# Reshaping a Minibinder Against a Rhodobacterales Gene Transfer Agent Protein

The surface covered by the binder was a sheet of strands and its bordering loops, where exposed methionine, leucine and valine side chains lay among several arginines. It belonged to a gene transfer agent protein from Rhodobacterales, possibly represented here by a single domain.

Target sequence: MQKEFRALLKGSAAVSALASAIDWGLLPQSVALPAIALELIDNADGLTMQGPDGLWRGRVQVDCYAGTYGGAVALSEAVIDLLSGYRSGNWRLIMLVAQRSNTETRASDQPYRISVDFMTNWRKTNG

The starting design was a 74-residue minibinder that met this surface with two helices joined by a loop.

Starting sequence: NRRRNLSPEEAAEELRDMIEFLAFFRENAEKYLPRDPYDPERGSDAYYRRQRRSIRRAERAMLRTILRFIAELA

Modelled complex:
Amino acid sequence: MQKEFRALLKGSAAVSALASAIDWGLLPQSVALPAIALELIDNADGLTMQGPDGLWRGRVQVDCYAGTYGGAVALSEAVIDLLSGYRSGNWRLIMLVAQRSNTETRASDQPYRISVDFMTNWRKTNG
Amino acid sequence: NRRRNLSPEEAAEELRDMIEFLAFFRENAEKYLPRDPYDPERGSDAYYRRQRRSIRRAERAMLRTILRFIAELA
């Protein structure tokens, strides 16, 4: 599911035109902005799951970093346009469920960040 | 994509997957929202209410998607 989620973002012309990097986990401090960091969100119950039947249910946080607030917004809008309501083959459904910014907590030397959360339903097929 | 040439088994699998996802969503979507109004990570009351509305909107959109899929199979 993680590899396929990143591939959706990389395959989008709108997202790729804006983001210099799209990666899981922490981005290097030196990464060229704008950039996307991806995180699979677990809760206390371990809800980021594949079942034995090949169905993956999850929640993905998409952090949209930029040097300006307007840049982070533009990147987040391209991500939302691509992913919210997305349904195609193995992707049974992707839904935007949360959106937040670091404006209240941002230190002046940190990039602007808009975080968008998607809940996902992905069925693995035999390759 | 109003109609697809799905076998009965493929259609049942997609429908079951989406219904299970809606149930999973309903149980888990709010687990990461701060519930304590004095939690510093909660932000403003307007922000918290907006996040809850977004979750309910997503739930309704999932239900509409499921119903639309069922209608397309008929």

All structures and binding effects described here were computed, and none was measured. Each step introduced mutations into the template, the best binder found up to that point, and was judged against it.

## 1. Pro34 to Arg

Mutating Pro34 to Arg left predicted binding about the same. Neither side chain at this loop position kept a steady contact with the target, which probably explained the indifference. The starting design remained the template.

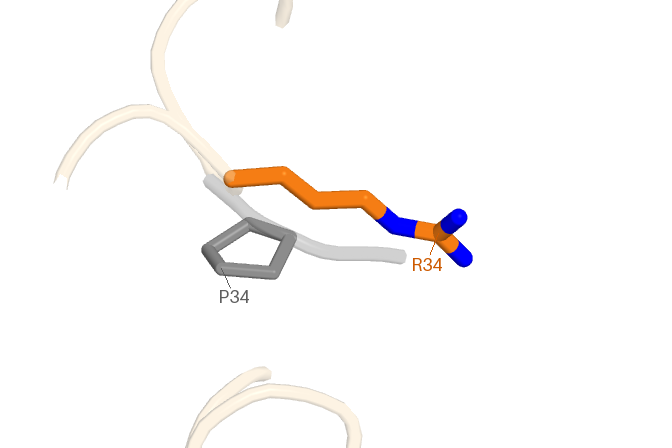
Pro34 to Arg, with the old side chain gray and the new one orange; target residues, blue in close-ups, are too distant to appear. Here and below, any dashes link polar atoms that lie close in one sampled model; the text follows the consensus of the predictions, so the two can differ.

## 2. Gln51 to Val and Phe69 to Tyr

With Gln51 to Val and Phe69 to Tyr, both in helix 2, predicted binding was far weaker. Gln51 had grazed target Ala98, and Phe69 had rested against target Arg87. The variant could not be placed reliably on the target, and neither mutation could be blamed individually.

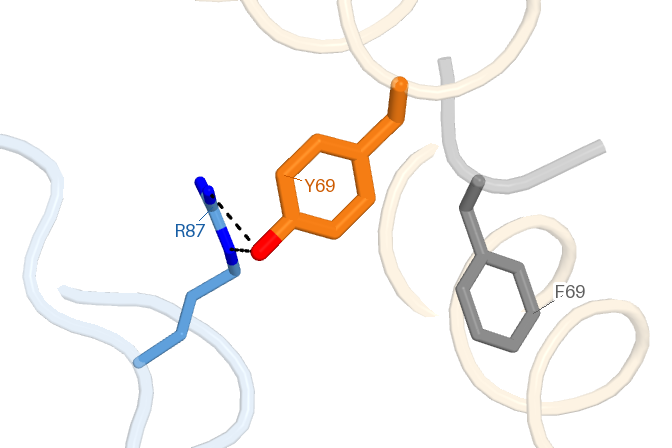
Phe69 to Tyr beside target Arg87.

## 3. Asn28 to Val and Ala58 to Leu

Asn28 to Val in helix 1 and Ala58 to Leu in helix 2 greatly weakened predicted binding. Asn28 had brushed target Asn43 and Leu47, while Ala58 had sat against target Val97. Leucine may have crowded that spot, but no dependable complex emerged to confirm this.

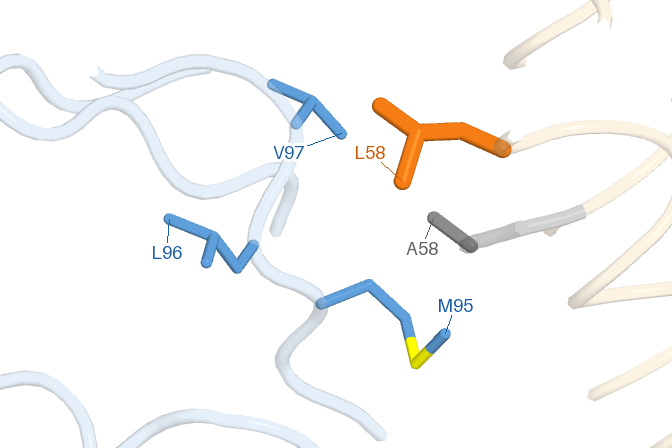
Ala58 to Leu near target Met95, Leu96 and Val97.

## 4. Glu14 to Asp and Asp17 to Glu

Glu14 to Asp and Asp17 to Glu, in helix 1, made little difference to predicted binding. Asp14 formed salt bridges with target Arg87 and Arg92, and Glu17 with target Arg92 and Arg123. Preserving the charges seemed sufficient here, although the binder's Glu13 lost its contacts. The template was retained.

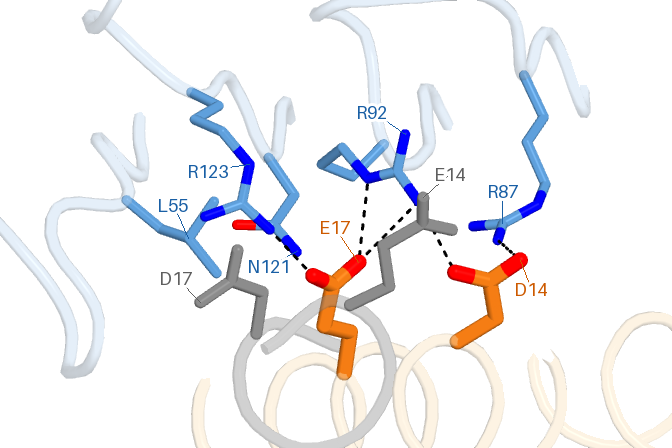
Glu14 to Asp and Asp17 to Glu among target Arg87, Arg92 and Arg123.

## 5. Glu13 to His and Phe21 to Val

Combining Glu13 to His with Phe21 to Val gave far weaker predicted binding. In helix 1, Glu13 had paired with target Arg92, and Phe21 had covered target Leu93, Met119, Thr120 and Asn121. Losing either the charge or the broad ring could have mattered, but the variant's placement was too uncertain to interpret.

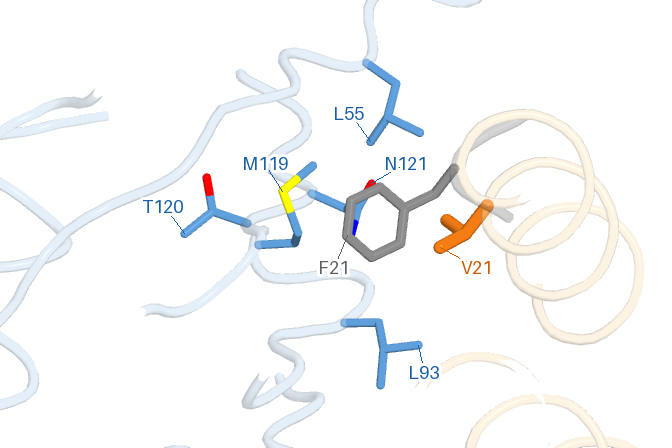
Phe21 to Val facing target Leu93, Met119, Thr120 and Asn121.

## 6. Met18 to Leu

Met18 to Leu strengthened predicted binding and entered the template. At this helix 1 position, methionine had leaned on target Arg87, whereas leucine met target Arg92. The branched side chain may have fitted better along the arginine's hydrocarbon stem. The gain came even though the binder's Phe69 parted from target Arg87.

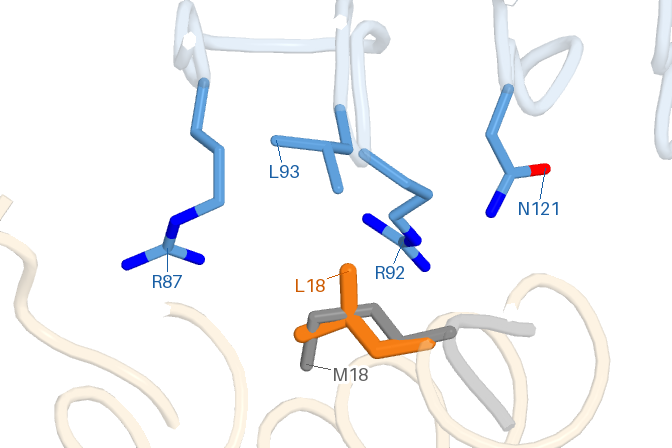
Met18 to Leu with target Arg87, Arg92, Leu93 and Asn121.

## 7. Asn1 to Thr

After Asn1 to Thr, predicted binding was essentially unchanged. The binder's amino terminus had no lasting contact with the target in either form, and the mutation was not kept.

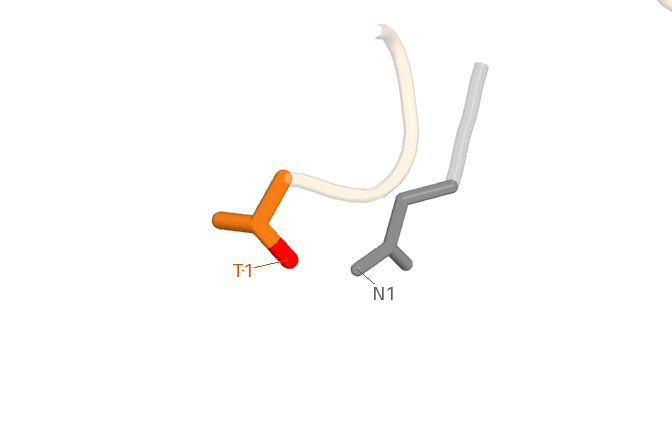
Asn1 to Thr, with the old binder overlaid on the new pose and no target residue within range.

## 8. Ile55 to Lys

Ile55 to Lys, in helix 2, made predicted binding much weaker. Isoleucine had only skimmed target Val97, and lysine found no stable partner. Elsewhere, the binder's Glu14 lost a salt bridge to target Arg92, its Phe25 left target Val97, and its Tyr32 left target Ile41. A charge near this nonpolar patch may have unsettled the helices.

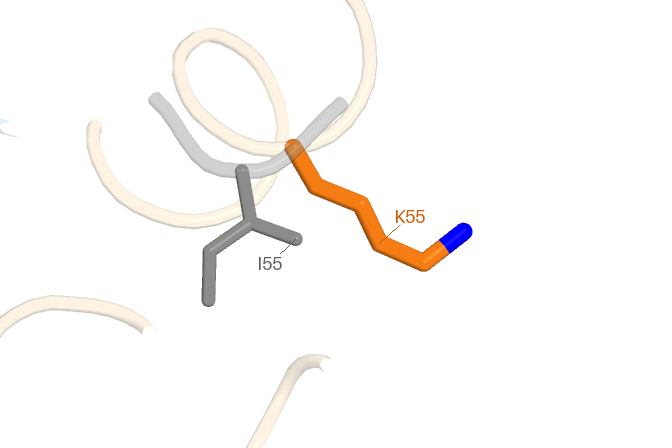
Ile55 to Lys, with no target residue near enough to draw.

## 9. Tyr32 to Leu and Pro34 to Arg

Together, Tyr32 to Leu and Pro34 to Arg produced far stronger predicted binding, and both were carried forward. Tyr32, in helix 1, had lain against target Ile41, Asp42, Asn43 and Arg59, while leucine met target Arg59 and Val97. The binder shifted, bringing its Phe21 onto target Met95 and its Asn28 onto target Met119.

Arg34 still lacked a steady contact and had been neutral in step 1. Leucine was therefore the likelier cause, perhaps by seating the helix better on the nonpolar patch, though it was never tested alone.

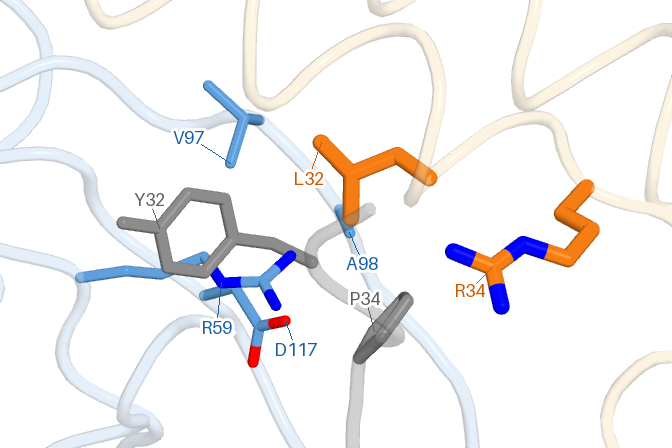
Tyr32 to Leu and Pro34 to Arg near target Arg59, Val97 and Asp117, with the old binder overlaid on the new pose.

## 10. Asp36 to Thr

The loop mutation Asp36 to Thr weakened predicted binding. Aspartate had made no steady target contact, and threonine only just reached target Arg59. The binder moved, gaining some contacts but breaking the salt bridge from its Glu20 to target Arg57 and lifting its Phe21 off target Met95. Aspartate may have helped shape the loop.

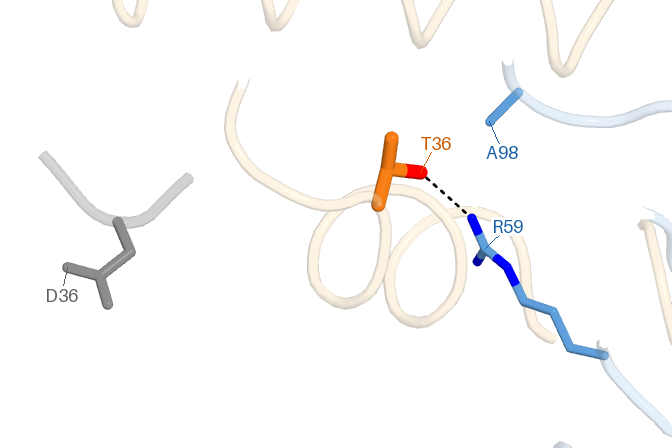
Asp36 to Thr near target Arg59 and Ala98, with the old binder overlaid on the new pose.

## 11. Phe21 to Met and Pro37 to Glu

When Phe21 to Met accompanied Pro37 to Glu, predicted binding fell sharply, and no trustworthy complex was obtained. Pro37, in the loop, had no regular target partner, whereas Phe21 had spanned target Leu93, Met95 and Met119. As in step 5, the ring appeared important, although a second mutation again clouded the inference.

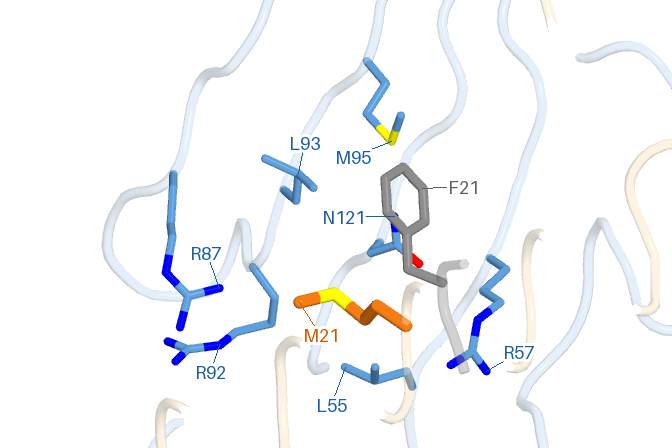
Phe21 to Met among target Arg57, Leu93, Met95 and Asn121.

## 12. Glu13 to Gln and Glu41 to Pro

Glu13 to Gln with Glu41 to Pro led to weaker predicted binding. Gln13 stayed against target Arg123 but lacked the salt bridge to target Arg92. In the loop, Pro41 gave up a salt bridge to target Arg113 and contacts with target Ser101 and Asn102. Either missing charge could have accounted for the decline.

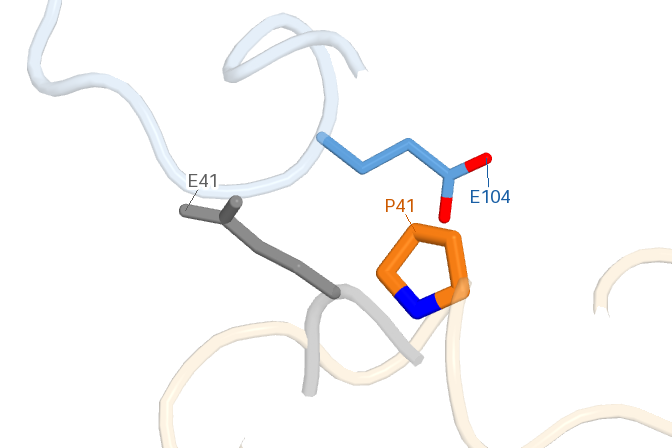
Glu41 to Pro near target Glu104, with the old binder overlaid on the new pose.

## 13. Glu14 to Ala

On its own, Glu14 to Ala left predicted binding far weaker. Glutamate had bridged target Arg87 and Arg92, while alanine scarcely reached the latter, and the binder's Leu18 slipped from target Arg92 to Leu93. Since aspartate had been tolerated in step 4, negative charge seemed to be the key property here.

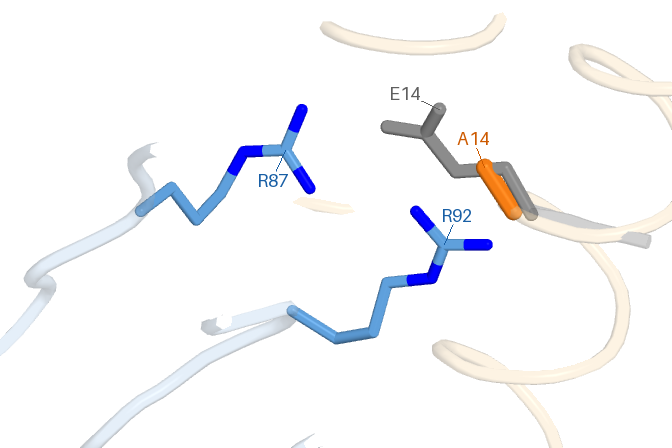
Glu14 to Ala beside target Arg87 and Arg92.

## 14. Glu14 to Asp and Leu32 to Tyr

Pairing Glu14 to Asp with Leu32 to Tyr weakened predicted binding greatly and left the binder's position unresolved. Glu14 had engaged target Arg87 and Arg92, and Leu32 target Arg59 and Val97. Steps 4 and 9 made the returning tyrosine the likelier cause, but the shorter acid might also have suited this template less well.

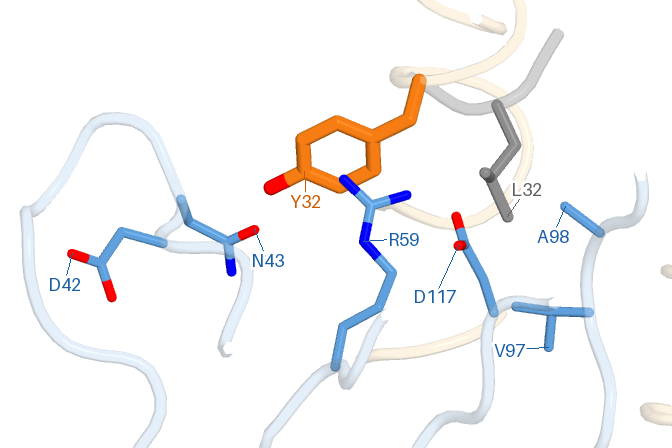
Leu32 to Tyr near target Asn43, Arg59 and Val97, with the variant overlaid on the earlier pose.

## 15. Phe24 to Glu and Ala61 to Asp

Phe24 to Glu in helix 1 and Ala61 to Asp in helix 2 resulted in much weaker predicted binding. Phe24 had lain across target Arg57, Gly58 and Met119, and Ala61 against target Met95. No reliable arrangement was found, plausibly because burying acids against methionines is costly.

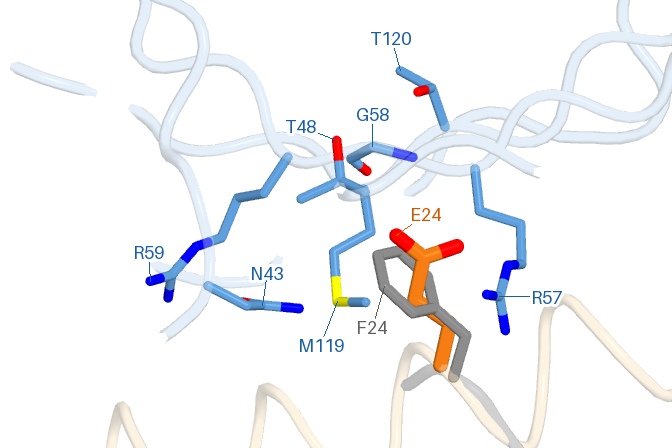
Phe24 to Glu near target Arg57, Gly58 and Met119, with the variant overlaid on the earlier pose.

## 16. Asp17 to Glu and Glu41 to Asn

With Asp17 to Glu and Glu41 to Asn, predicted binding became far weaker. Glu17 kept the salt bridges to target Arg92 and Arg123 but lost a backbone hydrogen bond with target Asn121, and the binder's Glu13 disengaged. Asn41 lost its hold on target Ser101, Asn102 and Arg113. Steps 4 and 12 suggested that position 41 mattered, without isolating it.

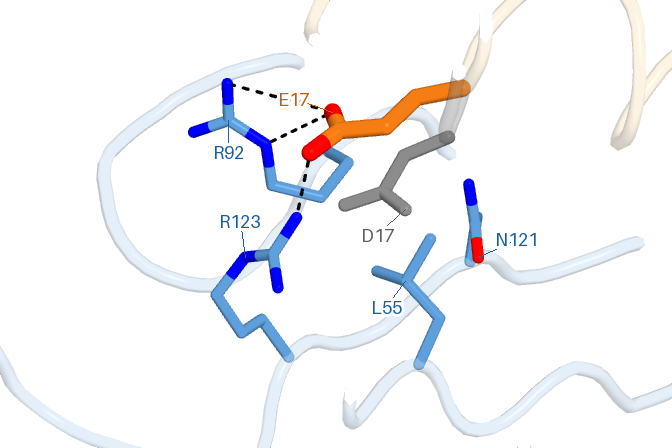
Asp17 to Glu with target Leu55, Arg92, Asn121 and Arg123.

## 17. Phe24 to Trp and Tyr38 to Leu

Phe24 to Trp and Tyr38 to Leu yielded stronger predicted binding, and both joined the template. Tryptophan retained target Arg57 and Met119 and reached target Leu47, while the binder's Leu32 gained a backbone hydrogen bond with target Arg59. Loop position 38 had no steady target contact before or after, so the larger ring was the more plausible, though unproven, contributor.

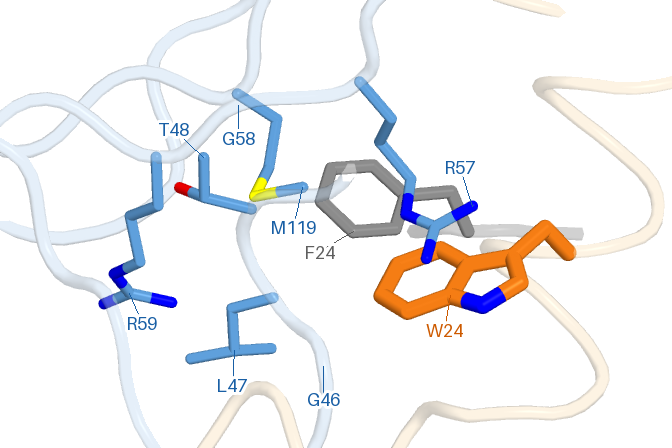
Phe24 to Trp among target Leu47, Arg57, Arg59 and Met119.

## 18. Lys31 to Ile and Gln51 to Lys

Lys31 to Ile and Gln51 to Lys sharply weakened predicted binding. Lys31, in helix 1, had rested on target Asp45, and Gln51 on target Ala98. Both contacts became marginal, and the binder's Arg34 lost those it had by then made with target Ile41 and Leu47. Removing a positive charge beside an aspartate may have contributed, as may losing the glutamine.

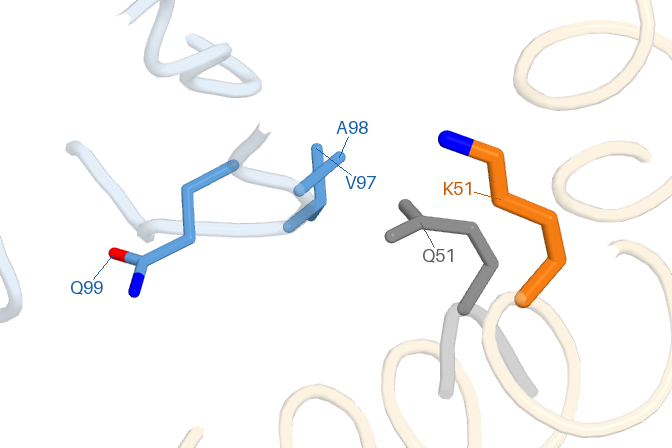
Gln51 to Lys beside target Val97, Ala98 and Gln99.

## 19. Arg34 to Pro and Arg35 to Pro

After Arg34 to Pro and Arg35 to Pro, predicted binding was far weaker. Arg34 had lain along target Ile41, Leu47 and Arg59 and formed a salt bridge with target Asp117, but proline retained only Arg59. Position 35 held no steady contact in either form. Arg34, unengaged in step 1, had apparently become useful, although consecutive prolines could also have distorted the loop.

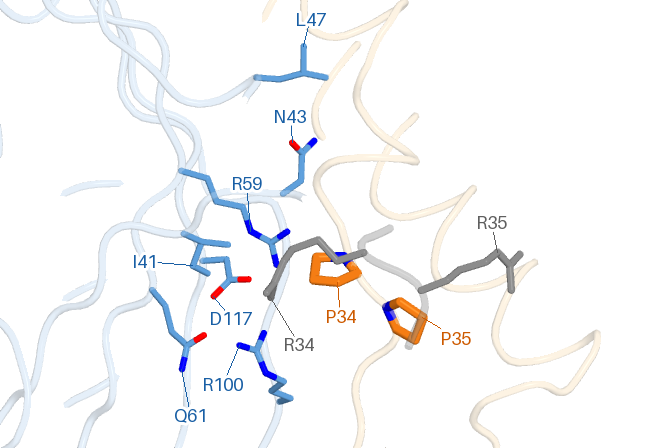
Arg34 to Pro and Arg35 to Pro near target Ile41, Leu47, Arg59 and Asp117.

## What the target wanted from a binder

The best design came from step 17, with far stronger predicted binding than the start and a confidently modelled interface. It carried Met18 to Leu, Phe24 to Trp, Tyr32 to Leu, Pro34 to Arg and Tyr38 to Leu.

Final sequence: NRRRNLSPEEAAEELRDLIEFLAWFRENAEKLLRRDPLDPERGSDAYYRRQRRSIRRAERAMLRTILRFIAELA

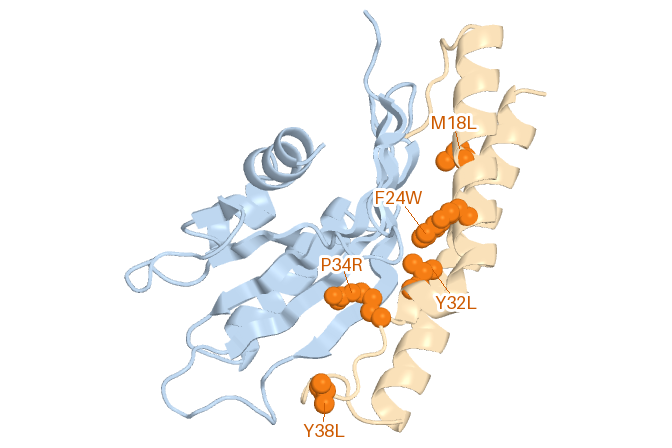
The final complex, with the target pale blue, the binder pale orange and side chains differing from the start as orange spheres.

The predictions favored an interface carried mainly by helix 1. Acids at binder positions 13, 14 and 17 met the cluster of target Arg87, Arg92 and Arg123, with the clearest evidence at 14. Further along, they favored leucine at 18 and 32 and aromatic rings at 21 and 24, which, with the unchanged Phe25, covered the surface around target Leu47, Leu93, Val97 and Met119.

Helix 2 added alanines at 58 and 61 against target Met95. The loop supplied Arg34 for target Asp117 and Glu41 for target Arg100 and Arg113. Support for these positions came from paired mutations and was less certain.

The predictions argued against neutralizing the interface acids, replacing the aromatic rings with smaller side chains, introducing charge at 24, 55 or 61, and placing consecutive prolines in the loop. They also favored keeping Asp36 and Ile55, whose replacement weakened predicted binding even though they made little or no contact with the target.